# Nanobody substitutions at an interface with KaiC

The target is the KaiC domain of the circadian clock oscillator protein KaiC from Prochlorococcus marinus subsp. pastoris. Its site combines strand residues with nearby helices and loops, and the binder is a 123-residue nanobody (VHH).

Target sequence: IRISSGVKDLDEMCGGGYFQDSIILATGATGTGKTMLVSKFIEDAYNNKERAILFAYEESRAQLNRNATSWGIDFEKMENEGLLKIICAYPESTGLEDHLQIIKSQINEFKPKRLAIDSLSALARGVSLNAFRQFVIGVTGYSKQEEIAGFFTNTAEEFMGSHSITDSHISTITDTILLLQYVEIKGEMARAINVFKMRGSWHDKRIREYIITGQGPEIKDSFSNFEQIFSGAPHRVISDQSIPNVFKGIEKN

Starting nanobody: EVQLVESGGGLVQPGGSLRLSCAASGFTFSDYNMSWVRQAPGKGLEWIGTIKTSGKPFYNPSLKSLVTISRDNSKNTLYLQMNSLRAEDTATYYCAASDKDYRFLFGFGFAYWGQGTTVTVSS

A model of the two together, with the target as the first chain:
């Protein structure tokens, strides 16, 4: 059973969209479009008259509304109609166990079909790996139990620390992983998207350029010259301080 | 042994300017793209910009009016000039190197990293 990502070309890259009860992780640098993909995911629920809930730990409500408006999405309207609930919170306001209980309570009260967390990396900072692992297991387990599609973001930079999200089981328990990157093409900066993992479905393995428009992302043709670059792996050379290999799976062809 | 050593950090008042340096050794500097990345307290890493072997810089769109990246291949040194500093620019600033053929401007292809230098912007 498929649900749309809210982006037709991305649905095609995923072999027909996301799975209804799946966990999607979008990872990338700041400004690459993670929140835009969250917004499109939420918009698709709204267009199908389904409820979505967004937990925002990075941006204020004003920033979220402003960004969504630039992509043609009116969150205020969706909330006024009772089909969207946005919870803005600071990660340090309470512990991870409390955040998990808040998420479960809000899901139980609102009964959403889609859950978004922007971002997991905001919640991961300043906590032990074991605590973050338990949080991720708890939120994903509850989402799947309630048959909710979950869309979670993180910054690629959080894979660079010794306490990275990759050590927290997130890559193991996610069904779809999207990588968003800045790239150089013929002297110009561009954005690239790749479906890195898609459990249970064919997916386009190529890296695609995309541009951000007033209606969301427009995905373009693949980069023929990038295929060989992804076979390489970064090496840690900093003698006394570890920045671990950020995308362990990237070393694969 | 490859080394990247950042310097020039310290305390600076709001509105001030600061120039950071990154001294490189142990590899052929002119064959690597060089990047600046920062991490504010309690935040994730933020890509500032990358300067290619050609000397052409690329910047994080949110920061490009605030910073200038340059390199001197004869001194194996990367520079970051920051102007009109604000409290939110308080961070540890890292330099990093990637192979000239690596097409991503930030991410998992950064082969070498420095230890960082701390900049504090406060009155």

Numbering runs sequentially along each chain, without an antibody scheme. Every structure and binding effect described here is computed, not measured.

In the starting model, the binder's CDR3 loop forms backbone hydrogen bonds with target strand residues Y182 and E184. From CDR2, K52 makes a salt bridge to target E184, while framework residues W47 and P61 rest against target M189. Each round tests one substitution against the reference, meaning the best design so far.

## Round 1: A to D at position 111

With A to D at position 111, in CDR3, the design comes out behind the starting nanobody in the prediction. The alanine has no lasting contact with the target, and the aspartate variant cannot be placed reliably on KaiC. A larger side chain may disturb the base of the loop, so the lack of contacts need not mean spare room. Alanine stays.

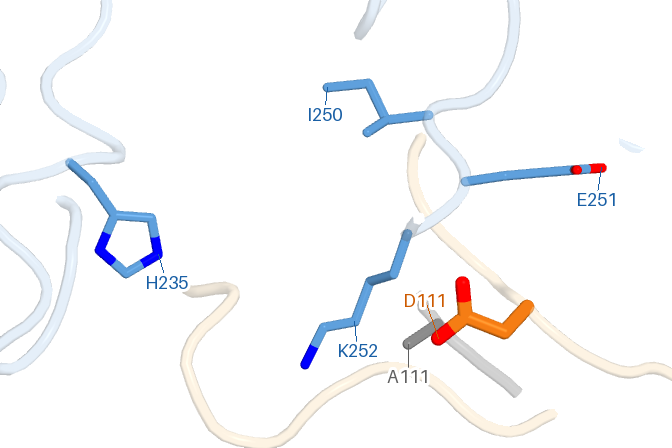
A to D at position 111 is shown with the old side chain in gray, the new one in orange, and target H235, I250, E251 and K252 in blue. Throughout, dashed lines are the polar contacts of just the one model drawn; some don't hold up in repeat predictions, and the text doesn't count them.

## Round 2: F to M at position 104

The CDR3 substitution F to M at position 104 comes out about level with the reference in the prediction. Phenylalanine lies against target Q181, V183 and F230, and methionine keeps Q181 and F230. This suggests that neither the ring nor its contact with V183 is essential. The reference is unchanged.

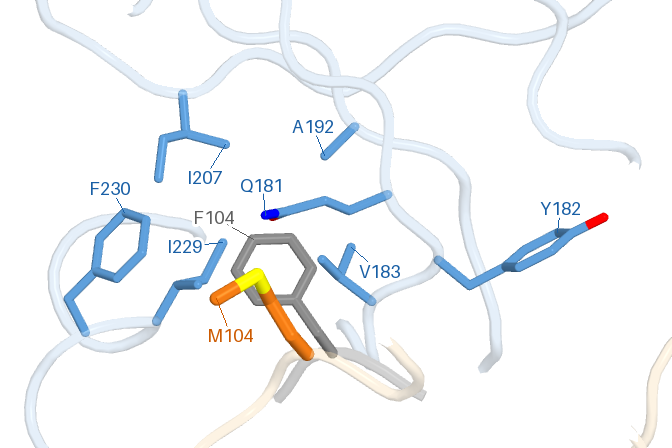
F to M at position 104 appears among target residues including Q181, V183 and F230.

## Round 3: G to M at position 109

G to M at position 109 puts the design behind in the prediction. This CDR3 glycine has no regular partner on the target, and with methionine the model finds no dependable binding arrangement. The loop may need glycine's small size or its backbone freedom. The substitution is dropped.

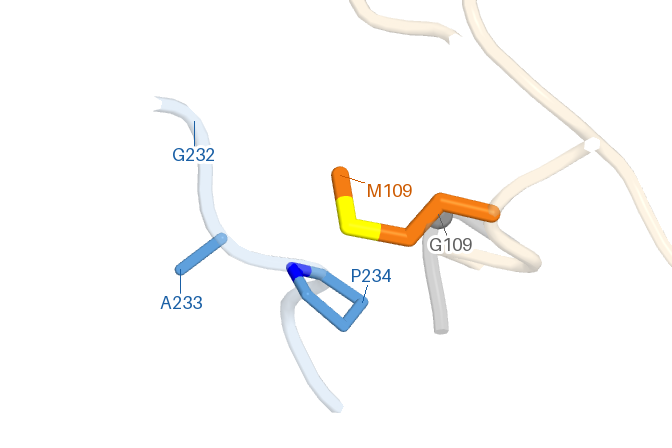
G to M at position 109 is overlaid on the earlier design's pose, beside target G232, A233 and P234.

## Round 4: R to E at position 103

Reversing a CDR3 charge, R to E at position 103, comes out behind in the prediction. Arginine holds target E184 through both a salt bridge and a hydrogen bond between backbones, and it leans on target I229. The variant's placement is too uncertain for contacts to be read. Losing arginine's long, positive side chain is a plausible cause, perhaps compounded by repulsion from E184. Arginine is retained.

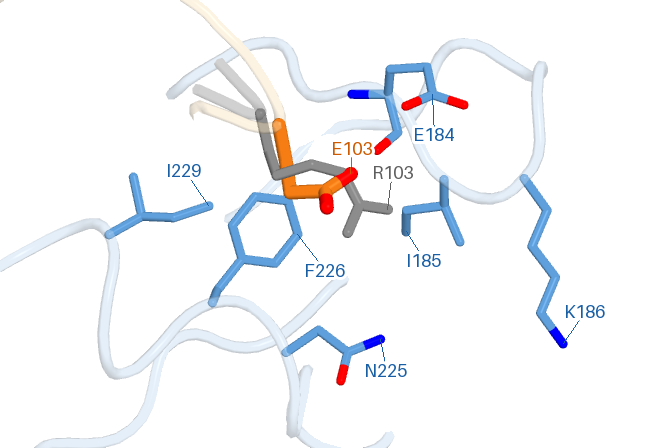
R to E at position 103 is superimposed on the earlier design's pose, near target E184, K186 and I229.

## Round 5: F to M at position 110

F to M at position 110, in CDR3, comes out far ahead in the prediction. Neither side chain contacts the target consistently, but the nanobody settles differently. Binder Y94 now meets target M160, and the backbone of binder F108 gains a hydrogen bond to target Q181. In exchange, binder R103 loses its backbone bond with target E184 and its contact with I229, and binder F104 leaves target F230.

The benefit appears indirect: flexible methionine may let CDR3 adopt a shape that the rigid ring discourages. The design with M110 becomes the reference.

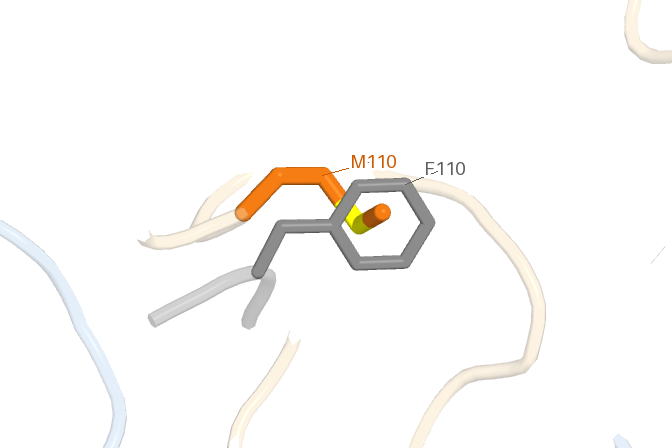
F to M at position 110 is shown with no target residue near enough to be drawn.

## Round 6: F to L at position 104

In the prediction, F to L at position 104 comes out ahead of the new reference. Phenylalanine here touches target Q181, V183 and I207, whereas leucine touches only Q181. The binder shifts, and its R103 recovers the backbone hydrogen bond with target E184.

As with methionine in round 2, the ring seems dispensable. Compact leucine may also help the neighbouring backbone pair with the target strand, although the two substitutions are tested in different references. L104 is carried forward with M110.

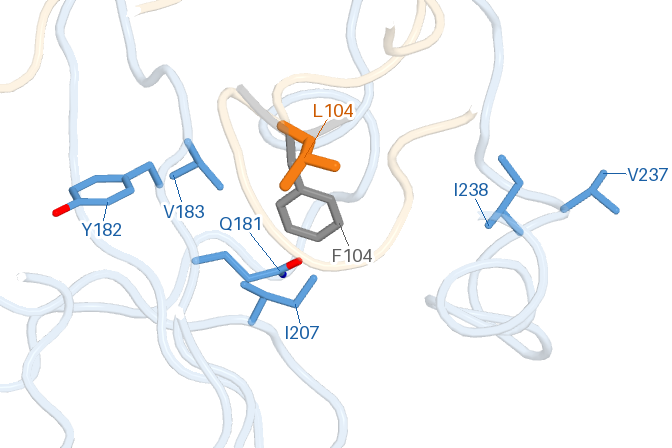
F to L at position 104 is drawn with target residues including Q181, V183 and I207.

## Round 7: D to Q at position 101

D to Q at position 101 leaves the design roughly even in the prediction. Neither residue at this CDR3 position engages the target steadily, so the negative charge probably matters little. Binder R103 gains a backbone hydrogen bond with target Q228, with no clear overall benefit. The reference keeps aspartate.

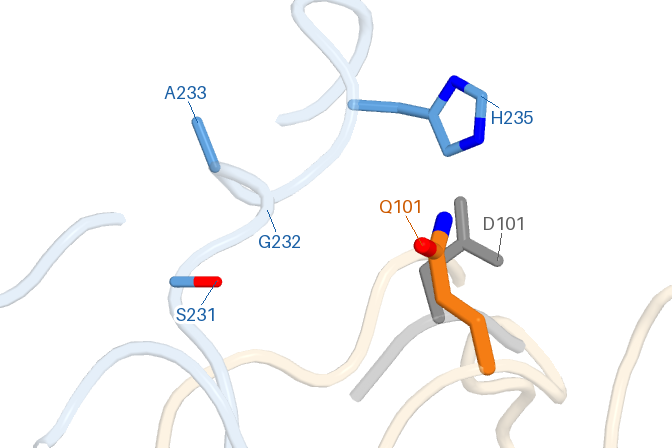
D to Q at position 101 is shown alongside target S231, G232, A233 and H235.

## Round 8: L to V at position 105

Shortening a CDR3 side chain, L to V at position 105, comes out far behind in the prediction. Leucine pairs its backbone with target Y182 and nestles against Y182, V183, E184 and M189. Valine keeps all of this except M189.

The nanobody also moves, and its framework residues Q39, K43 and L45 lose their hydrogen bonds to target E157, R125 and T30, respectively. Leucine's shape may therefore help seat the whole binder. It remains in place.

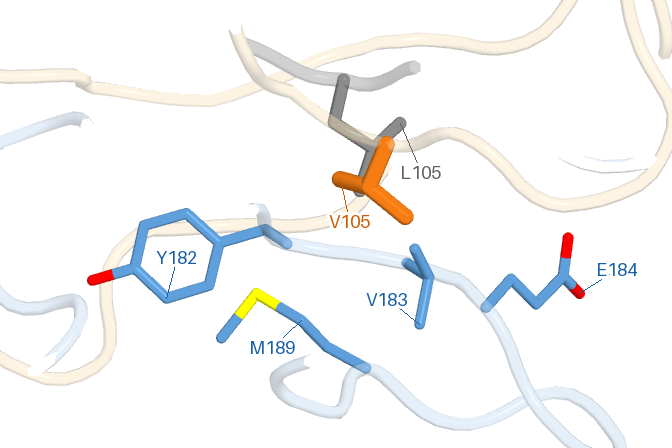
L to V at position 105 is seen against target Y182, V183, E184 and M189.

## Round 9: G to T at position 109

The prediction has G to T at position 109 far behind the reference. Threonine, like glycine, makes no persistent target contact, yet the binder is displaced and its F106 parts from target A156. Together with the methionine result, this suggests that the loop has little tolerance for a side chain here, whether polar or hydrophobic. Glycine is kept.

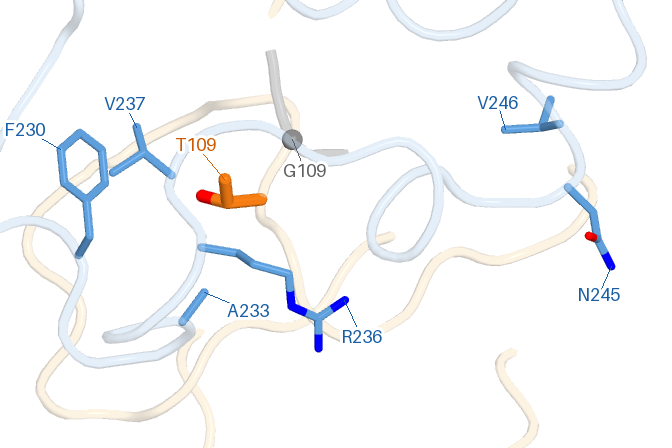
G to T at position 109 is shown with target residues including F230, A233, R236 and V237.

## Round 10: A to Y at position 111

A to Y at position 111 comes out far behind in the prediction. Where alanine has no stable contact, tyrosine grazes target V237 and I243. Meanwhile the nanobody changes position: its L45 and F106 lose target A156, and its W113 loses a hydrogen bond to the backbone of target F159. Since both aspartate and tyrosine fare poorly, small size is the likely requirement. The reference stands.

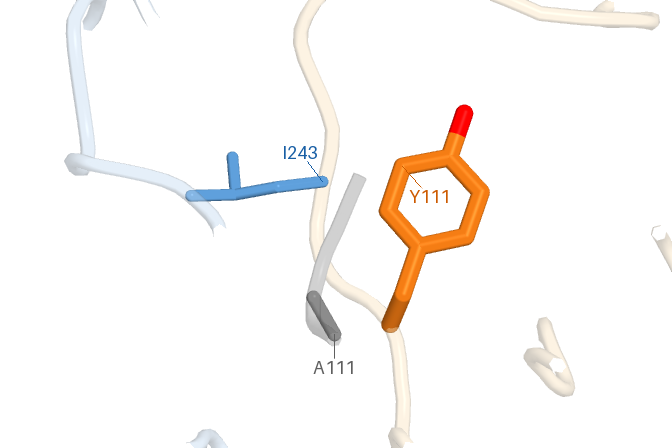
A to Y at position 111 is drawn next to target I243.

## Round 11: R to L at position 103

With R to L at position 103, the design falls far behind in the prediction. In this reference, arginine pairs its backbone with target E184, hydrogen-bonds to the backbone of target Q228, and lies along Q228, I229 and F230. No trustworthy placement emerges for the leucine variant.

Leucine is hydrophobic but, like glutamate, lacks arginine's reach and its positive, hydrogen-bond-donating tip, which may account for both results. R103 stays.

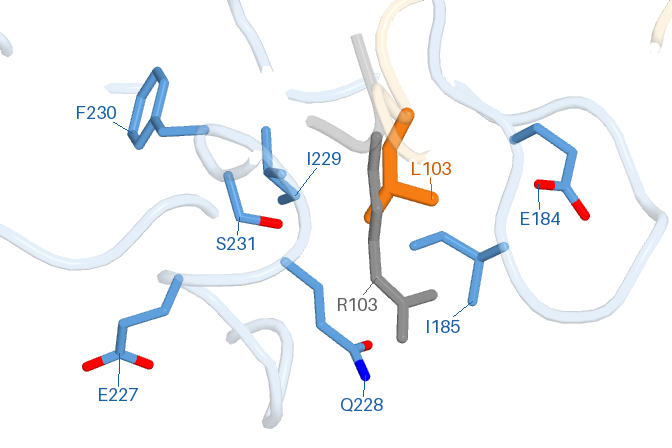
R to L at position 103 appears with target residues including E184, Q228, I229 and F230.

## Round 12: L to R at position 105

L to R at position 105 lands far behind the reference in the prediction. Leucine fits against target Y182, V183, E184 and M189, while the arginine variant yields no reliable complex. A long, charged side chain probably suits this largely nonpolar spot poorly, despite the acidic residue nearby. The substitution is discarded.

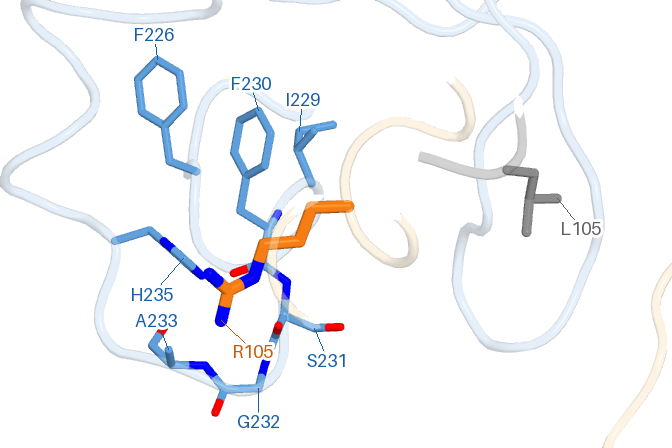
L to R at position 105 is laid over the earlier design's pose, with target residues including F226, I229 and F230.

## Round 13: L to I at position 105

Exchanging isomers, L to I at position 105, comes out far behind in the prediction. Isoleucine keeps leucine's backbone bond and all its target neighbours, including M189, so the local contacts do not explain the result.

The binder does shift. Its L45 trades target T30 and A156 for E158, its Q39 loses the hydrogen bond to target E157, and its Y102 picks up target A233. Isoleucine and valine both branch next to the backbone, which may alter how CDR3 sits and pull the framework out of place. Leucine is retained.

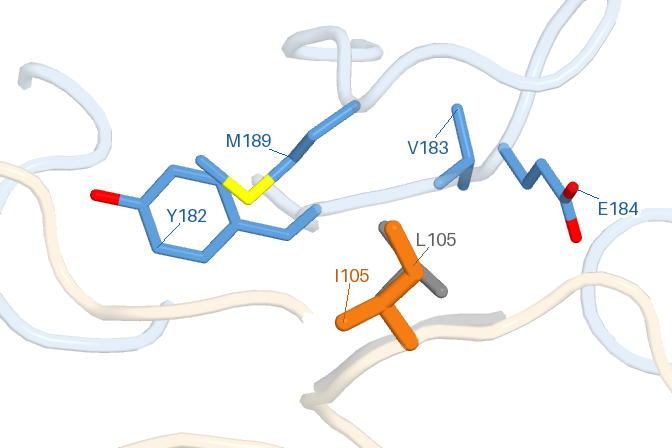
L to I at position 105 is shown beside target Y182, V183, E184 and M189.

## Round 14: Y to S at position 102

The CDR3 substitution Y to S at position 102 comes out ahead in the prediction. Tyrosine rests on target F230, while serine instead hydrogen-bonds to the backbone of target I229. As the nanobody readjusts, its R103 pairs backbones with target Q228 and its F108 reaches target F230. The small polar residue may let the loop approach this helical segment more closely. S102 joins L104 and M110 in the reference.

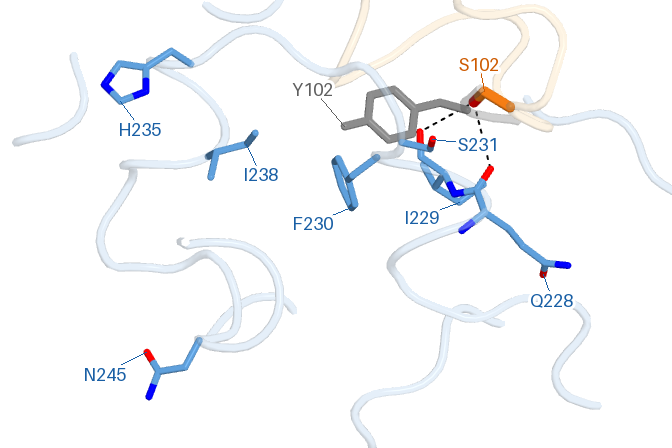
Y to S at position 102 is drawn near target residues including Q228, I229, F230 and S231.

## Round 15: F to L at position 108

F to L at position 108 comes out about even with the reference in the prediction. At this CDR3 position, both residues sit against a hydrophobic patch formed by target F159, L179, F196, F230 and V237, and both hydrogen-bond through the backbone to target Q181. Nonpolar bulk seems to suffice without an aromatic ring. Phenylalanine stays.

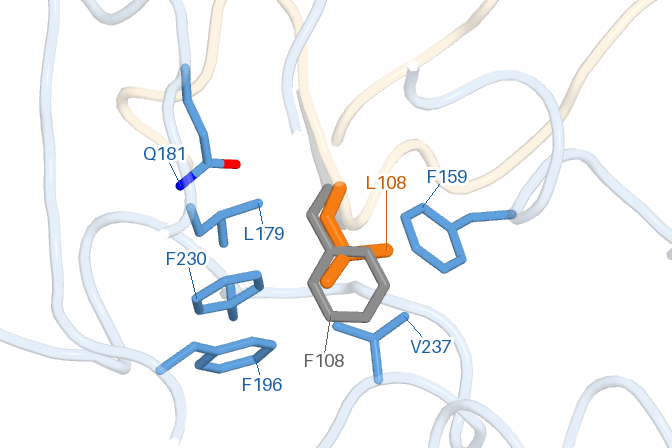
F to L at position 108 is shown amid target F159, L179, Q181, F196, F230 and V237.

## The resulting design

The best design overall combines F to M at position 110, F to L at position 104 and Y to S at position 102. It comes out far ahead of the start in the prediction, and its interface is modelled with confidence.

Final nanobody: EVQLVESGGGLVQPGGSLRLSCAASGFTFSDYNMSWVRQAPGKGLEWIGTIKTSGKPFYNPSLKSLVTISRDNSKNTLYLQMNSLRAEDTATYYCAASDKDSRLLFGFGMAYWGQGTTVTVSS

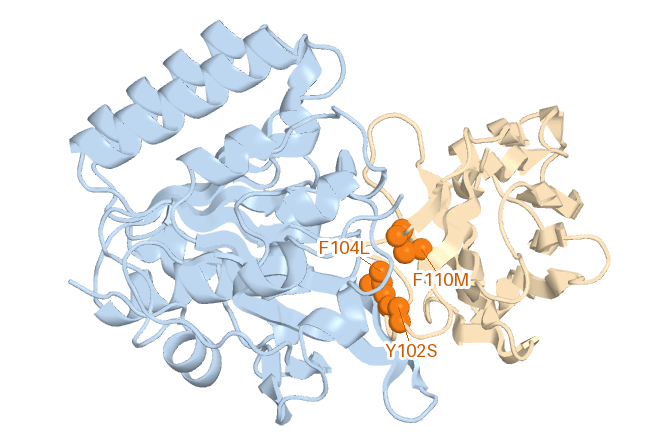
The whole final complex shows the target in pale blue, the binder in pale orange, and the side chains that differ from the start as orange spheres.

## What this target wants from a binder

The predictions favor a CDR3 whose backbone pairs with target Y182, E184 and Q228. Around it, binder K52 and F58 engage target E184, binder W47 covers target Y182 and M189, and binder L45, Y94 and W113 gather around target M160. These supporting positions are untested by substitution.

Within CDR3, predicted binding is best with arginine at 103 and leucine specifically at 105. Position 108 accepts either phenylalanine or leucine against the hydrophobic patch. Serine at 102, leucine at 104 and methionine at 110 are favored over the original aromatic residues, and position 101 takes aspartate or glutamine about equally well.

The predictions argue against glutamate or leucine at 103, and against arginine or branching next to the backbone at 105. They also disfavor enlarging binder G109 or A111, which seem to maintain the loop's shape without steadily touching the target.